A binder for this site on bovine fibroblast growth factor 18 has a mixed surface to satisfy. Nonpolar side chains lie among acidic and basic ones, and loops expose backbone groups that need hydrogen-bond partners once water is displaced.

The target sequence was: EENVDFRIHVENQTRARDDVSRKQLRLYQLYSRTSGKHIQVLGRRISARGEDGDKYAQLLVETDTFGSQVRIKGKETEFYLCMNRKGKLVGKPDGTSKECVFIEKVLENNYTALMSAKYSGWYVGFTKKGRPRKGPKTRENQQDVHFMKRYPKGQAELQKPFKYTTVTKRSRRIRPTHPG

The starting design, a helical minibinder of 76 residues, was: SEEERRLREAAEVIVRRAQNPGLRDRGARLIRKLGPAALRIFRELVRILKERLRAQGDEEKLQAVKRLQQDVEIEQ

In silico complex, binder last:
């Protein structure tokens, strides 16, 4: 019976419902395979020079209802990572444009690539020194465009702790009695 | 072994729901909270499933399972 309660809890925690948004907002860092540092959204300027825990490297990642497209906002600056029509990475305060949407692709080497949703075949990428690559100069198999998701030091395990409780229906309802 | 069976059942539920981003995120957090045995069982399940999905050419589901695994295994 304890096992039944646990299983029901897992089912409830993972059940899809009509009234629940499929969009998701997550906080993490993106480690660049080439710079060895994390993507920073500094405002309009984008770089990959953030140390672990850097406030400009903390990214709020908004996932669409289908799970493959993301918008990436710097937590500190609230600017969105975008790619313009010349392939330049630029931060924008308004992330509603398709220029700020990327297709998240998990590669066979388990790194993540981010392809522009608007400019197909152009990827987010950085040099060894953390400078942005222009989209037209990028390819999926280049290390320049490979990222790893990493929680900020000391914060990932503090995300809403799992609360396992036996949510038992009230077996009965106690009605107060009124003295006469 | 009974504990392993419960953990396997939980992991299977979570994996089946990987294509829903909200359920993926909640499921990943649950696997991490359940500890090393759950993580070991999860890794075995997804390894087998990824091989099957790759053979079937089901790229969308393969990507969803890969994203779930990334979320479970995010390091600090």
């Amino acid at each position: 019976e304890e096992n039944v309660d646990f299983r029901i809890h897992v089912e409830n925690q993972t059940r899809a419902r009509d009234d629940v948004s499929r969009k998701q907002l997550r906080l993490y860092q993106l480690y660049s395979r080439t710079s060895g540092k994390h993507i920073q959204v500094l405002g309009r300027r984008i770089s990959a020079r953030g140390e672990d825990g850097d406030k400009y490297a903390q990214l709020l990642v908004e996932t669409d209802t289908f799970g493959s497209q993301v918008r990436i906002k710097g937590k500190e600056t609230e600017f969105y990572l975008c790619m313009n029509r010349k392939g330049k990475l630029v931060g924008k305060p308004d992330g509603t444009s398709k220029e700020c949407v990327f297709i998240e692709k998990v590669l066979e080497n388990n790194y993540t690539a981010l392809m522009s949703a608007k400019y197909s075949g152009w990827y987010v990428g950085f040099t060894k020194k953390g400078r942005p690559r222009k989209g037209p100069k990028t390819r999926e198999n280049q290390q320049d465009v490979h990222f790893m998701k990493r929680y900020p030091k000391g914060q990932a395990e503090l995300q809403k702790p799992f609360k396992y409780t036996t949510v038992t229906k009230r077996s009965r309802r106690i009605r107060p009695t009124h003295p006469g | 072994s009974e504990e392993e069976r419960r953990l396997r059942e939980a992991a299977e539920v979570i994996v089946r729901r990987a294509q829903n981003p909200g359920l993926r995120d909640r499921g990943a957090r649950l696997i991490r909270k359940l500890g090393p045995a759950a993580l070991r069982i999860f890794r075995e399940l997804v390894r087998i499933l990824k091989e099957r999905l790759r053979a079937q050419g089901d790229e969308e589901k393969l990507q969803a399972v890969k994203r779930l695994q990334q979320d479970v295994e995010i390091e600090q």

All structures and changes in binding described here were computed by a model that judged predicted interfaces, and none was measured. Each design was made from the best one so far, called the template, and compared with it.

Glutamate in place of Leu23, in the binder's second helix, made the modelled interaction slightly stronger. Like the leucine, it lay against target Thr14, Arg15 and Ala16, but it also hydrogen-bonded to the backbone of Ala16. That bond may explain the small gain, although binder Arg26 lost its own to the backbone of target Gln13. This design became the template.

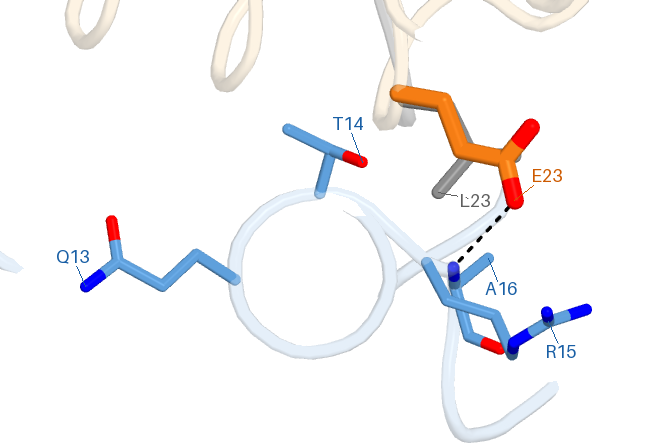
Glutamate (orange) in place of Leu23 (gray), with target Gln13, Thr14, Arg15 and Ala16 (blue). Only one of the repeated predictions is pictured each time, with dashes for its possible hydrogen bonds; some don't hold up in repeat predictions, and the text doesn't count them.

With threonine in place of Val13 and tyrosines in place of Glu23 and Ile74, predicted binding was weaker. Tyr74 hydrogen-bonded to the target backbone from Lys149 to Tyr151, but Tyr23 lacked the bond to target Ala16, and Thr13, in the first helix, no longer reached target Arg7. The binder shifted, and its Arg17 lost hydrogen bonds to target Glu11 and Thr14. No single edit could be blamed, and none was kept.

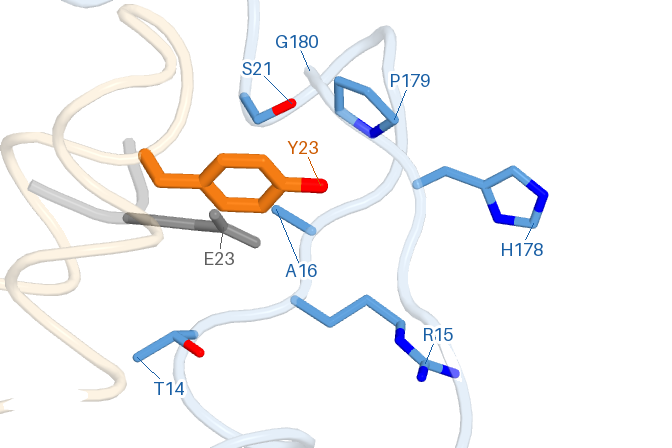
Tyrosine in place of Glu23, with target residues including Thr14, Arg15, Ala16 and Gly180.

A design with asparagine in place of Pro21, glutamine in place of Glu23 and serine in place of Arg29, all in the second helix, was predicted to bind more tightly. Where proline had only rested on the target, Asn21 hydrogen-bonded to the backbone of target Asp64, Thr65 and Gly67. Gln23 made only glancing contact, and Ser29 gave up a salt bridge to target Glu157. Asn21 therefore seemed the likeliest contributor, though this design did not isolate it. All three edits entered the template.

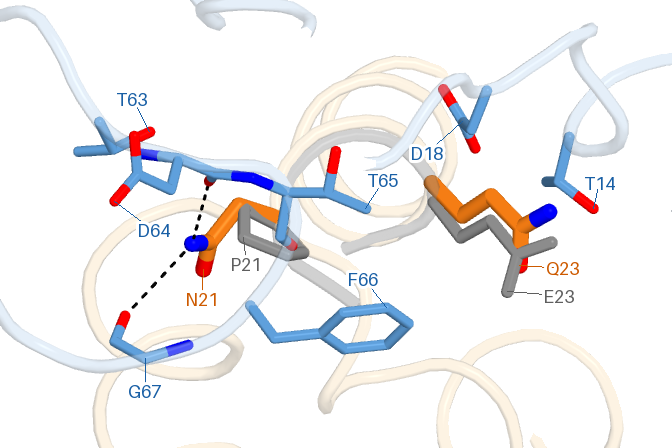
Asparagine in place of Pro21 and glutamine in place of Glu23, with target Thr14, Asp18 and Thr63 through Gly67.

Aspartate in place of Val13, together with lysine in place of Arg54, weakened the modelled interaction. Lys54 preserved the third helix's salt bridge to target Glu108. Valine had fitted against Arg7, Val10 and Glu11 of the target helix, whereas aspartate only grazed Val10, and the binder moved. A carboxylate plausibly suited neither the nonpolar Val10 nor the acidic Glu11. The template stayed as it was.

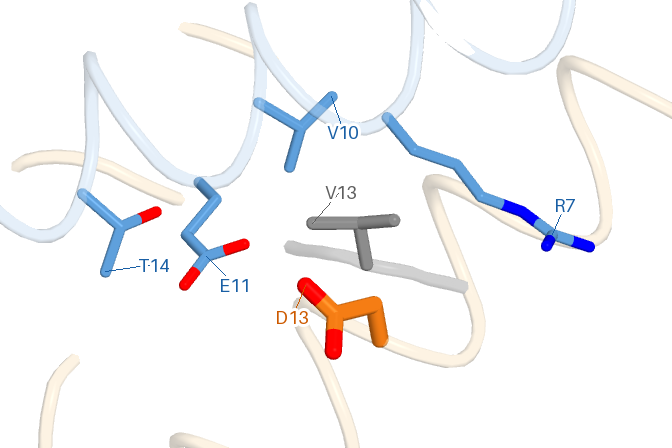
Aspartate in place of Val13, with target Arg7, Val10, Glu11 and Thr14.

Tryptophan in place of Ile74, in the binder's C-terminal tail, left predicted binding about the same. The ring still met target Tyr151 but exchanged Lys149 and Arg150 for Arg26 and Tyr28. This patch apparently had room for a larger nonpolar group without rewarding it, and isoleucine was retained.

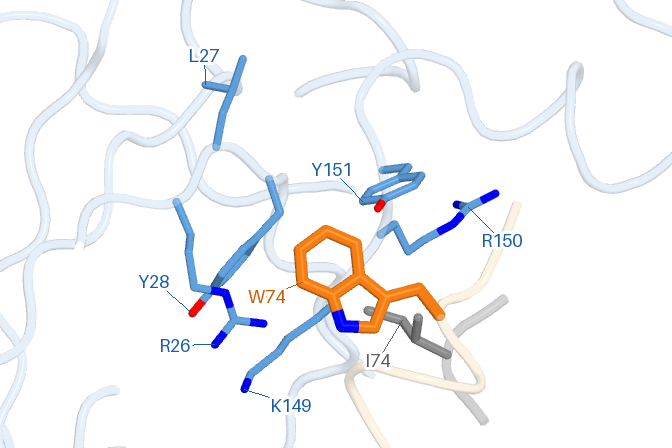
Tryptophan in place of Ile74, with target Arg26 through Tyr28 and Lys149 through Tyr151.

Alanine in place of Ile74 made predicted binding far weaker. Isoleucine had nestled against target Lys149, Arg150 and Tyr151, and with only a methyl group there, the binder could no longer be placed reliably. Since the edit came alone, it suggested that bulk at this position helped anchor the complex. It was discarded.

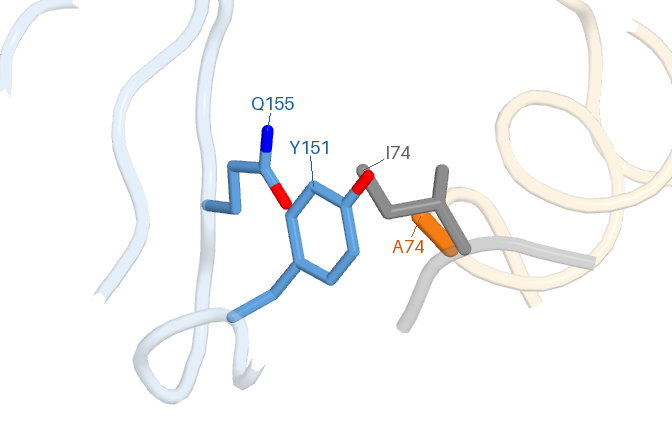
Alanine in place of Ile74, with the template superimposed on the new pose and target Tyr151 and Gln155 drawn.

The modelled interaction became much weaker with phenylalanine in place of Ala10, asparagine in place of Arg26 and serine in place of Leu30. Binder Ala10 and Leu30 had both touched target Val10, and binder Arg26 had touched Ala16. In the rearranged complex, Phe10 met target Phe6, while Asn26 and Ser30 made little contact. Disrupted packing around Val10 was a reasonable explanation, but the edits could not be separated, and all were dropped.

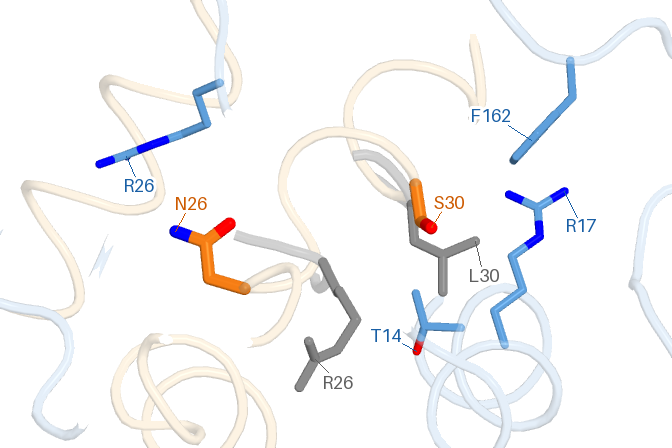
Asparagine in place of Arg26 and serine in place of Leu30, with the template overlaid on the new pose beside target Thr14, Arg17, Arg26 and Phe162.

Proline in place of Asn21 and arginine in place of Ile74 gave a design predicted to bind far more weakly. No dependable arrangement emerged, so new contacts could not be read. The edits removed both the asparagine that had bonded to the target loop around Thr65 and the nonpolar group beside target Lys149 and Arg150, where added positive charge may have been repelled. Neither was carried forward.

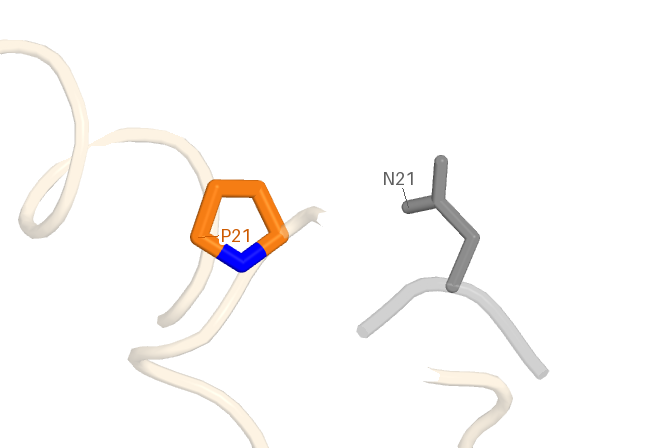
Proline in place of Asn21, with the template overlaid on the new pose and no target residue near enough to draw.

Predicted binding was weaker with phenylalanine in place of Asn21, isoleucine in place of Arg67 and phenylalanine in place of Glu75. Phe21 lay along target Phe66, Gly67 and Ser68 without the asparagine's hydrogen bonds. Ile67, in the fourth helix, added contact with target Val106, while Phe75 touched target Tyr151 but lost the main-chain bond to it. The binder shifted, and the added nonpolar contact seemingly did not repay the lost bonds. The template was unchanged.

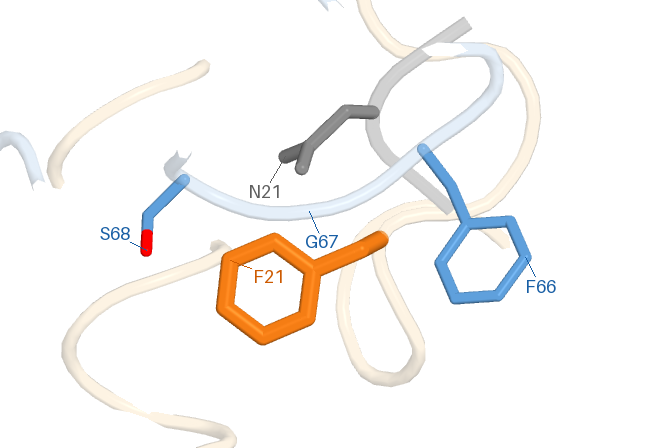
Phenylalanine in place of Asn21, with the template superimposed on the new pose beside target Phe66, Gly67 and Ser68.

Tyrosine in place of Lys66, in the fourth helix, weakened the modelled interaction slightly. Both side chains rested on target Val106, but the salt bridge to target Glu108 became a hydrogen bond from a neutral group. Glu108 may have modestly preferred a charged partner, and lysine stayed.

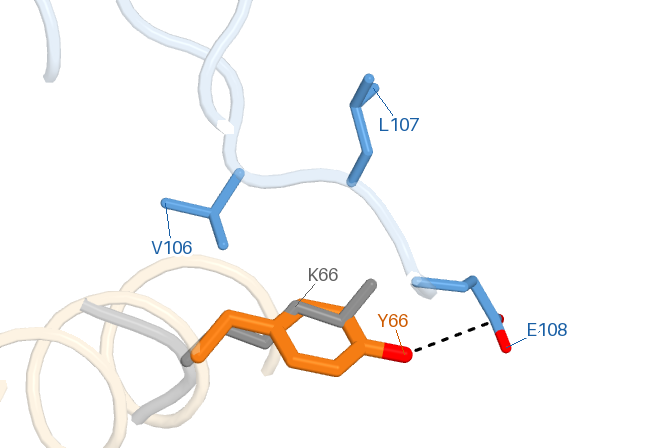
Tyrosine in place of Lys66, with target Val106, Leu107 and Glu108.

With glutamine in place of Asp25 and tyrosine in place of Asp71, predicted binding was far weaker. These aspartates, in the second and fourth helices, had each formed a salt bridge with target Arg26, and the edited binder had no trustworthy placement. Either leaving that arginine without an acidic partner or adding a bulky ring could have been responsible. Both edits were rejected.

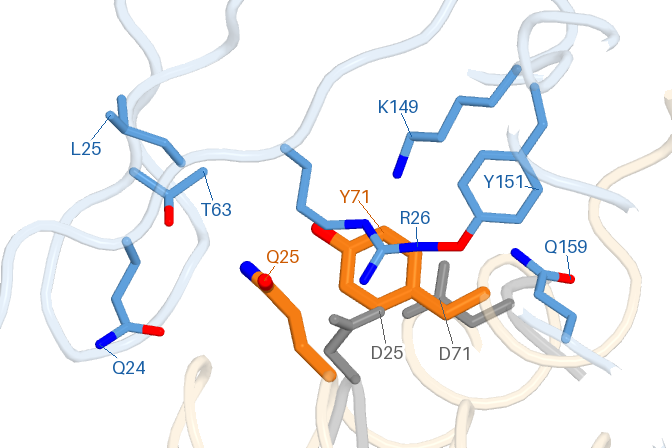
Glutamine in place of Asp25 and tyrosine in place of Asp71, with target residues including Gln24, Arg26, Lys149 and Tyr151.

Glutamine in place of Glu51 left the modelled interaction essentially unchanged. Neither residue at this third-helix position made lasting contact with the target, which fitted the result, although some contacts of the first helix rearranged. The template kept glutamate.

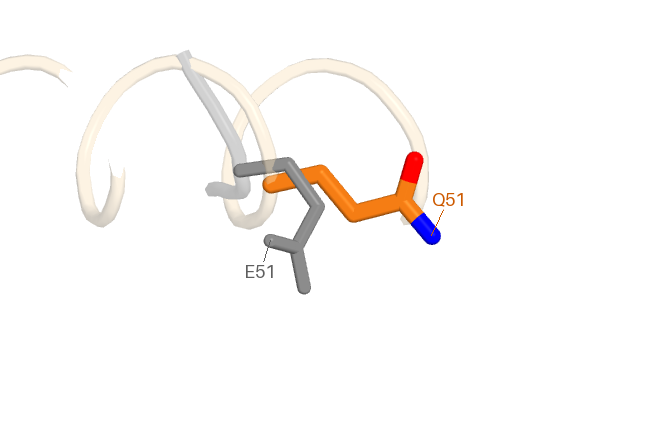
Glutamine in place of Glu51, with no target residue close enough to show.

A design with leucine in place of Arg17 and glutamine in place of Glu75 was predicted to bind much more weakly. Gln75 retained the main-chain bond to target Tyr151. Leu17 touched target Val10 and Thr14 but could not reproduce the arginine's hydrogen bonds to Thr14 and the Glu11 backbone, and the binder changed position. The contacts pointed toward position 17 without proving it responsible, and neither edit was kept.

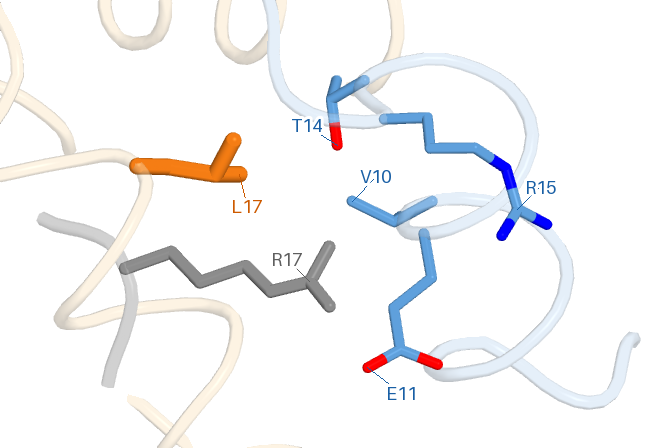
Leucine in place of Arg17, with target Val10, Glu11, Thr14 and Arg15.

Isoleucine in place of Gln76, at the binder's C terminus, made no appreciable difference to predicted binding. Glutamine had only brushed the target, whereas isoleucine settled against target Tyr151, Ala156 and Gln159. Binder Val13 and Ile14 meanwhile lost contacts with the target helix, perhaps cancelling any gain. The edit was not adopted.

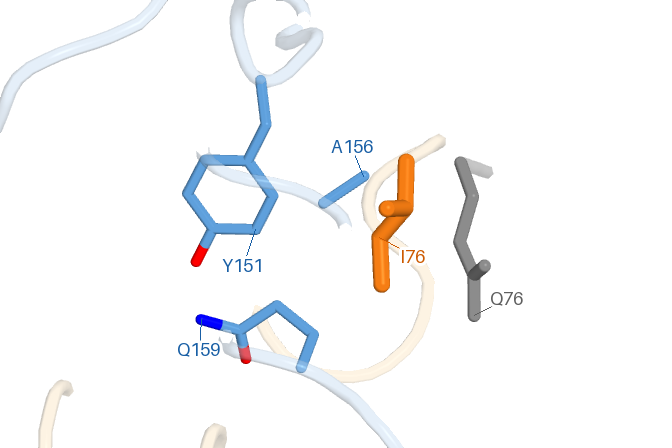
Isoleucine in place of Gln76, with target Tyr151, Ala156 and Gln159.

Alanine in place of Asp25 and methionine in place of Ile74 made the modelled interaction slightly stronger. Met74 kept the contacts with target Lys149, Arg150 and Tyr151 and also reached Tyr28, as a longer, flexible chain might. Ala25 lost its salt bridge to target Arg26, though binder Asp71 still supplied one, and binder Arg16 gained one to target Glu11. The credit could not be divided, but Asp25 appeared dispensable here. Both edits joined the template.

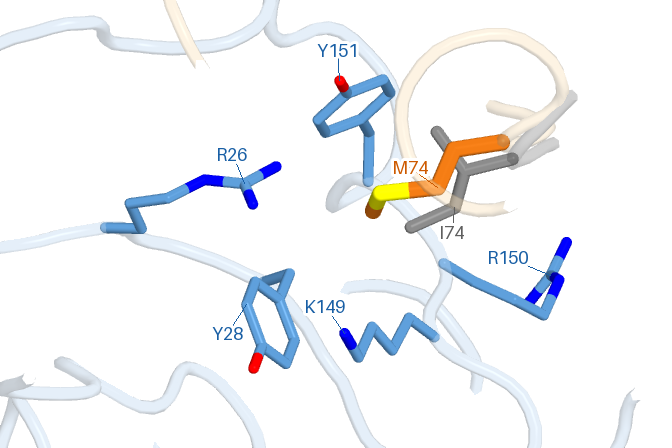
Methionine in place of Ile74, with target Arg26, Tyr28, Lys149, Arg150 and Tyr151.

With aspartate in place of Gly22, in the second helix, predicted binding was weaker. Glycine had scarcely met target Gln24, whereas aspartate lay against it and formed salt bridges with target Arg17 and Arg22. These local gains did not explain the result, though the bridge from binder Arg16 to target Glu11 disappeared. Glycine remained.

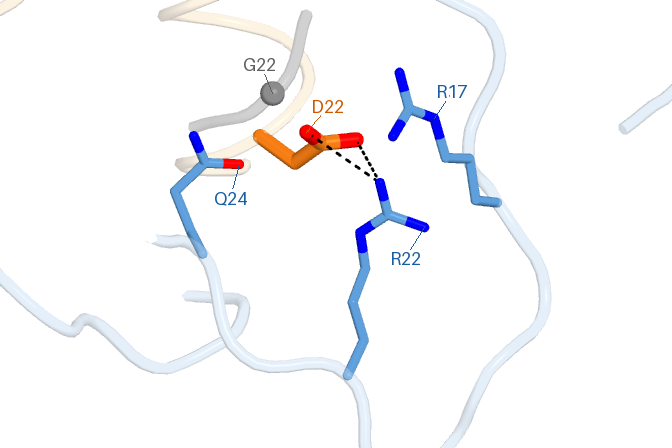
Aspartate in place of Gly22, with target Arg17, Arg22 and Gln24.

Proline in place of Asn21, this time alone, weakened the modelled interaction greatly. Proline touched target Thr63 and Thr65, but the hydrogen bonds to the backbone of Asp64, Thr65 and Gly67 were gone. It has neither a side-chain amide nor a backbone NH, so the result supported the inference that this loop favored hydrogen bonding over packing alone. The template kept Asn21.

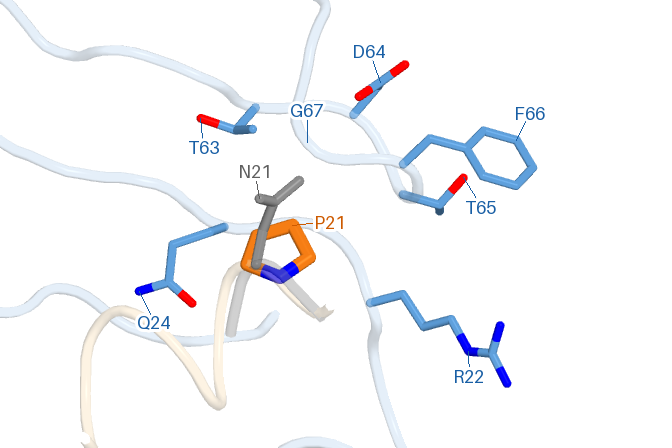
Proline in place of Asn21, with target Arg22, Gln24 and Thr63 through Gly67.

Glutamate in place of Arg6, with arginines in place of Gln63 and Met74, made predicted binding far weaker. In the template, Arg6 had engaged target Val4 and Phe6, Gln63 had held target Lys105 and Val106, and Met74 had covered the patch around target Tyr151. The new complex was too uncertain to interpret. Arginine at position 74 again accompanied a large loss, though never as a lone edit, and the design was set aside.

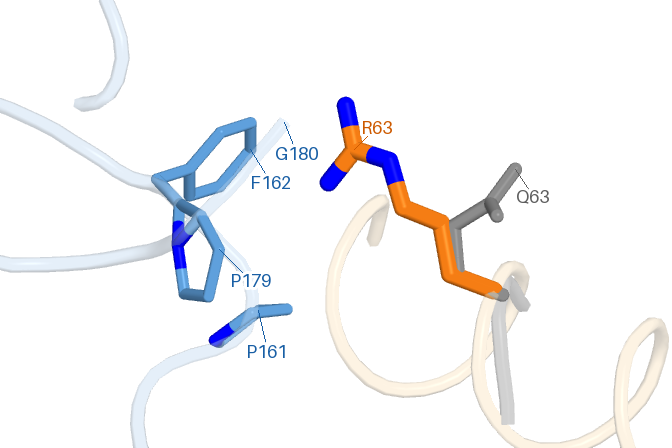
Arginine in place of Gln63, with the template overlaid on the new pose beside target Pro161, Phe162, Pro179 and Gly180.

A design with proline in place of Asn21 and leucine in place of Gly27 was predicted to bind far more weakly. Pro21 spread against the target loop without hydrogen-bonding to it. Leu27 reached target Val10 from the second helix, where glycine had only skimmed Thr14, but binder Ala10 lost contact with Phe6 and Val10. Proline alone had been costly, so the leucine's own effect was unclear beyond offering no rescue. Neither edit was kept.

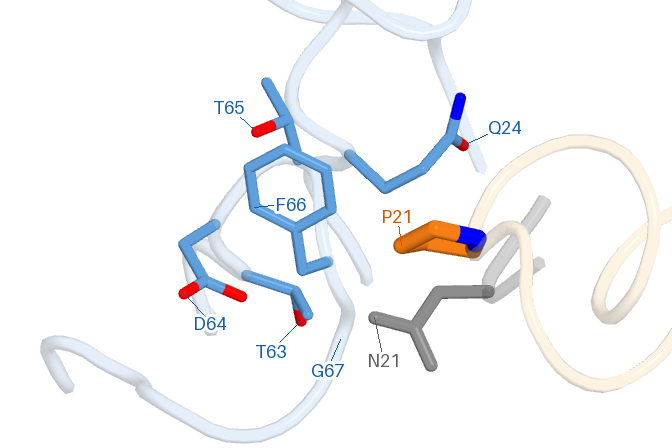
Proline in place of Asn21, with target Gln24 and Thr63 through Gly67.

The best design overall carried asparagine in place of Pro21, glutamine in place of Leu23, alanine in place of Asp25, serine in place of Arg29 and methionine in place of Ile74. Its interface was modelled with confidence, and its predicted binding was far stronger than that of the starting design.

Its sequence was: SEEERRLREAAEVIVRRAQNNGQRARGASLIRKLGPAALRIFRELVRILKERLRAQGDEEKLQAVKRLQQDVEMEQ

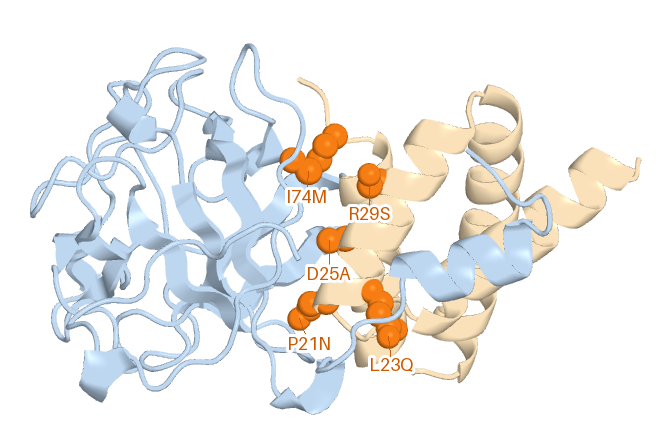
The whole final complex, with the target pale blue, the binder pale orange and side chains that differ from the start as orange spheres.

The predictions most clearly favored two binder features, each tested by a lone edit. One was asparagine at position 21, hydrogen-bonded to the target backbone between Asp64 and Gly67. The other was a sizeable nonpolar side chain at position 74, beside target Tyr151, where isoleucine, methionine and tryptophan all served. Lysine at position 66, facing target Glu108, was slightly preferred to tyrosine.

On the less direct evidence of combined edits, the predictions favored compact nonpolar residues at binder positions 10 and 13 against target Val10, a hydrogen-bonding arginine at 17 near target Thr14, and an acid at 71 for target Arg26. Binder Gln63 and Gln70 supplied further hydrogen bonds around target Val106, but their individual worth was untested. The changes to avoid were proline at 21, alanine at 74 and aspartate at 22, and probably also arginine at 74, aspartate at 13 and leucine at 17.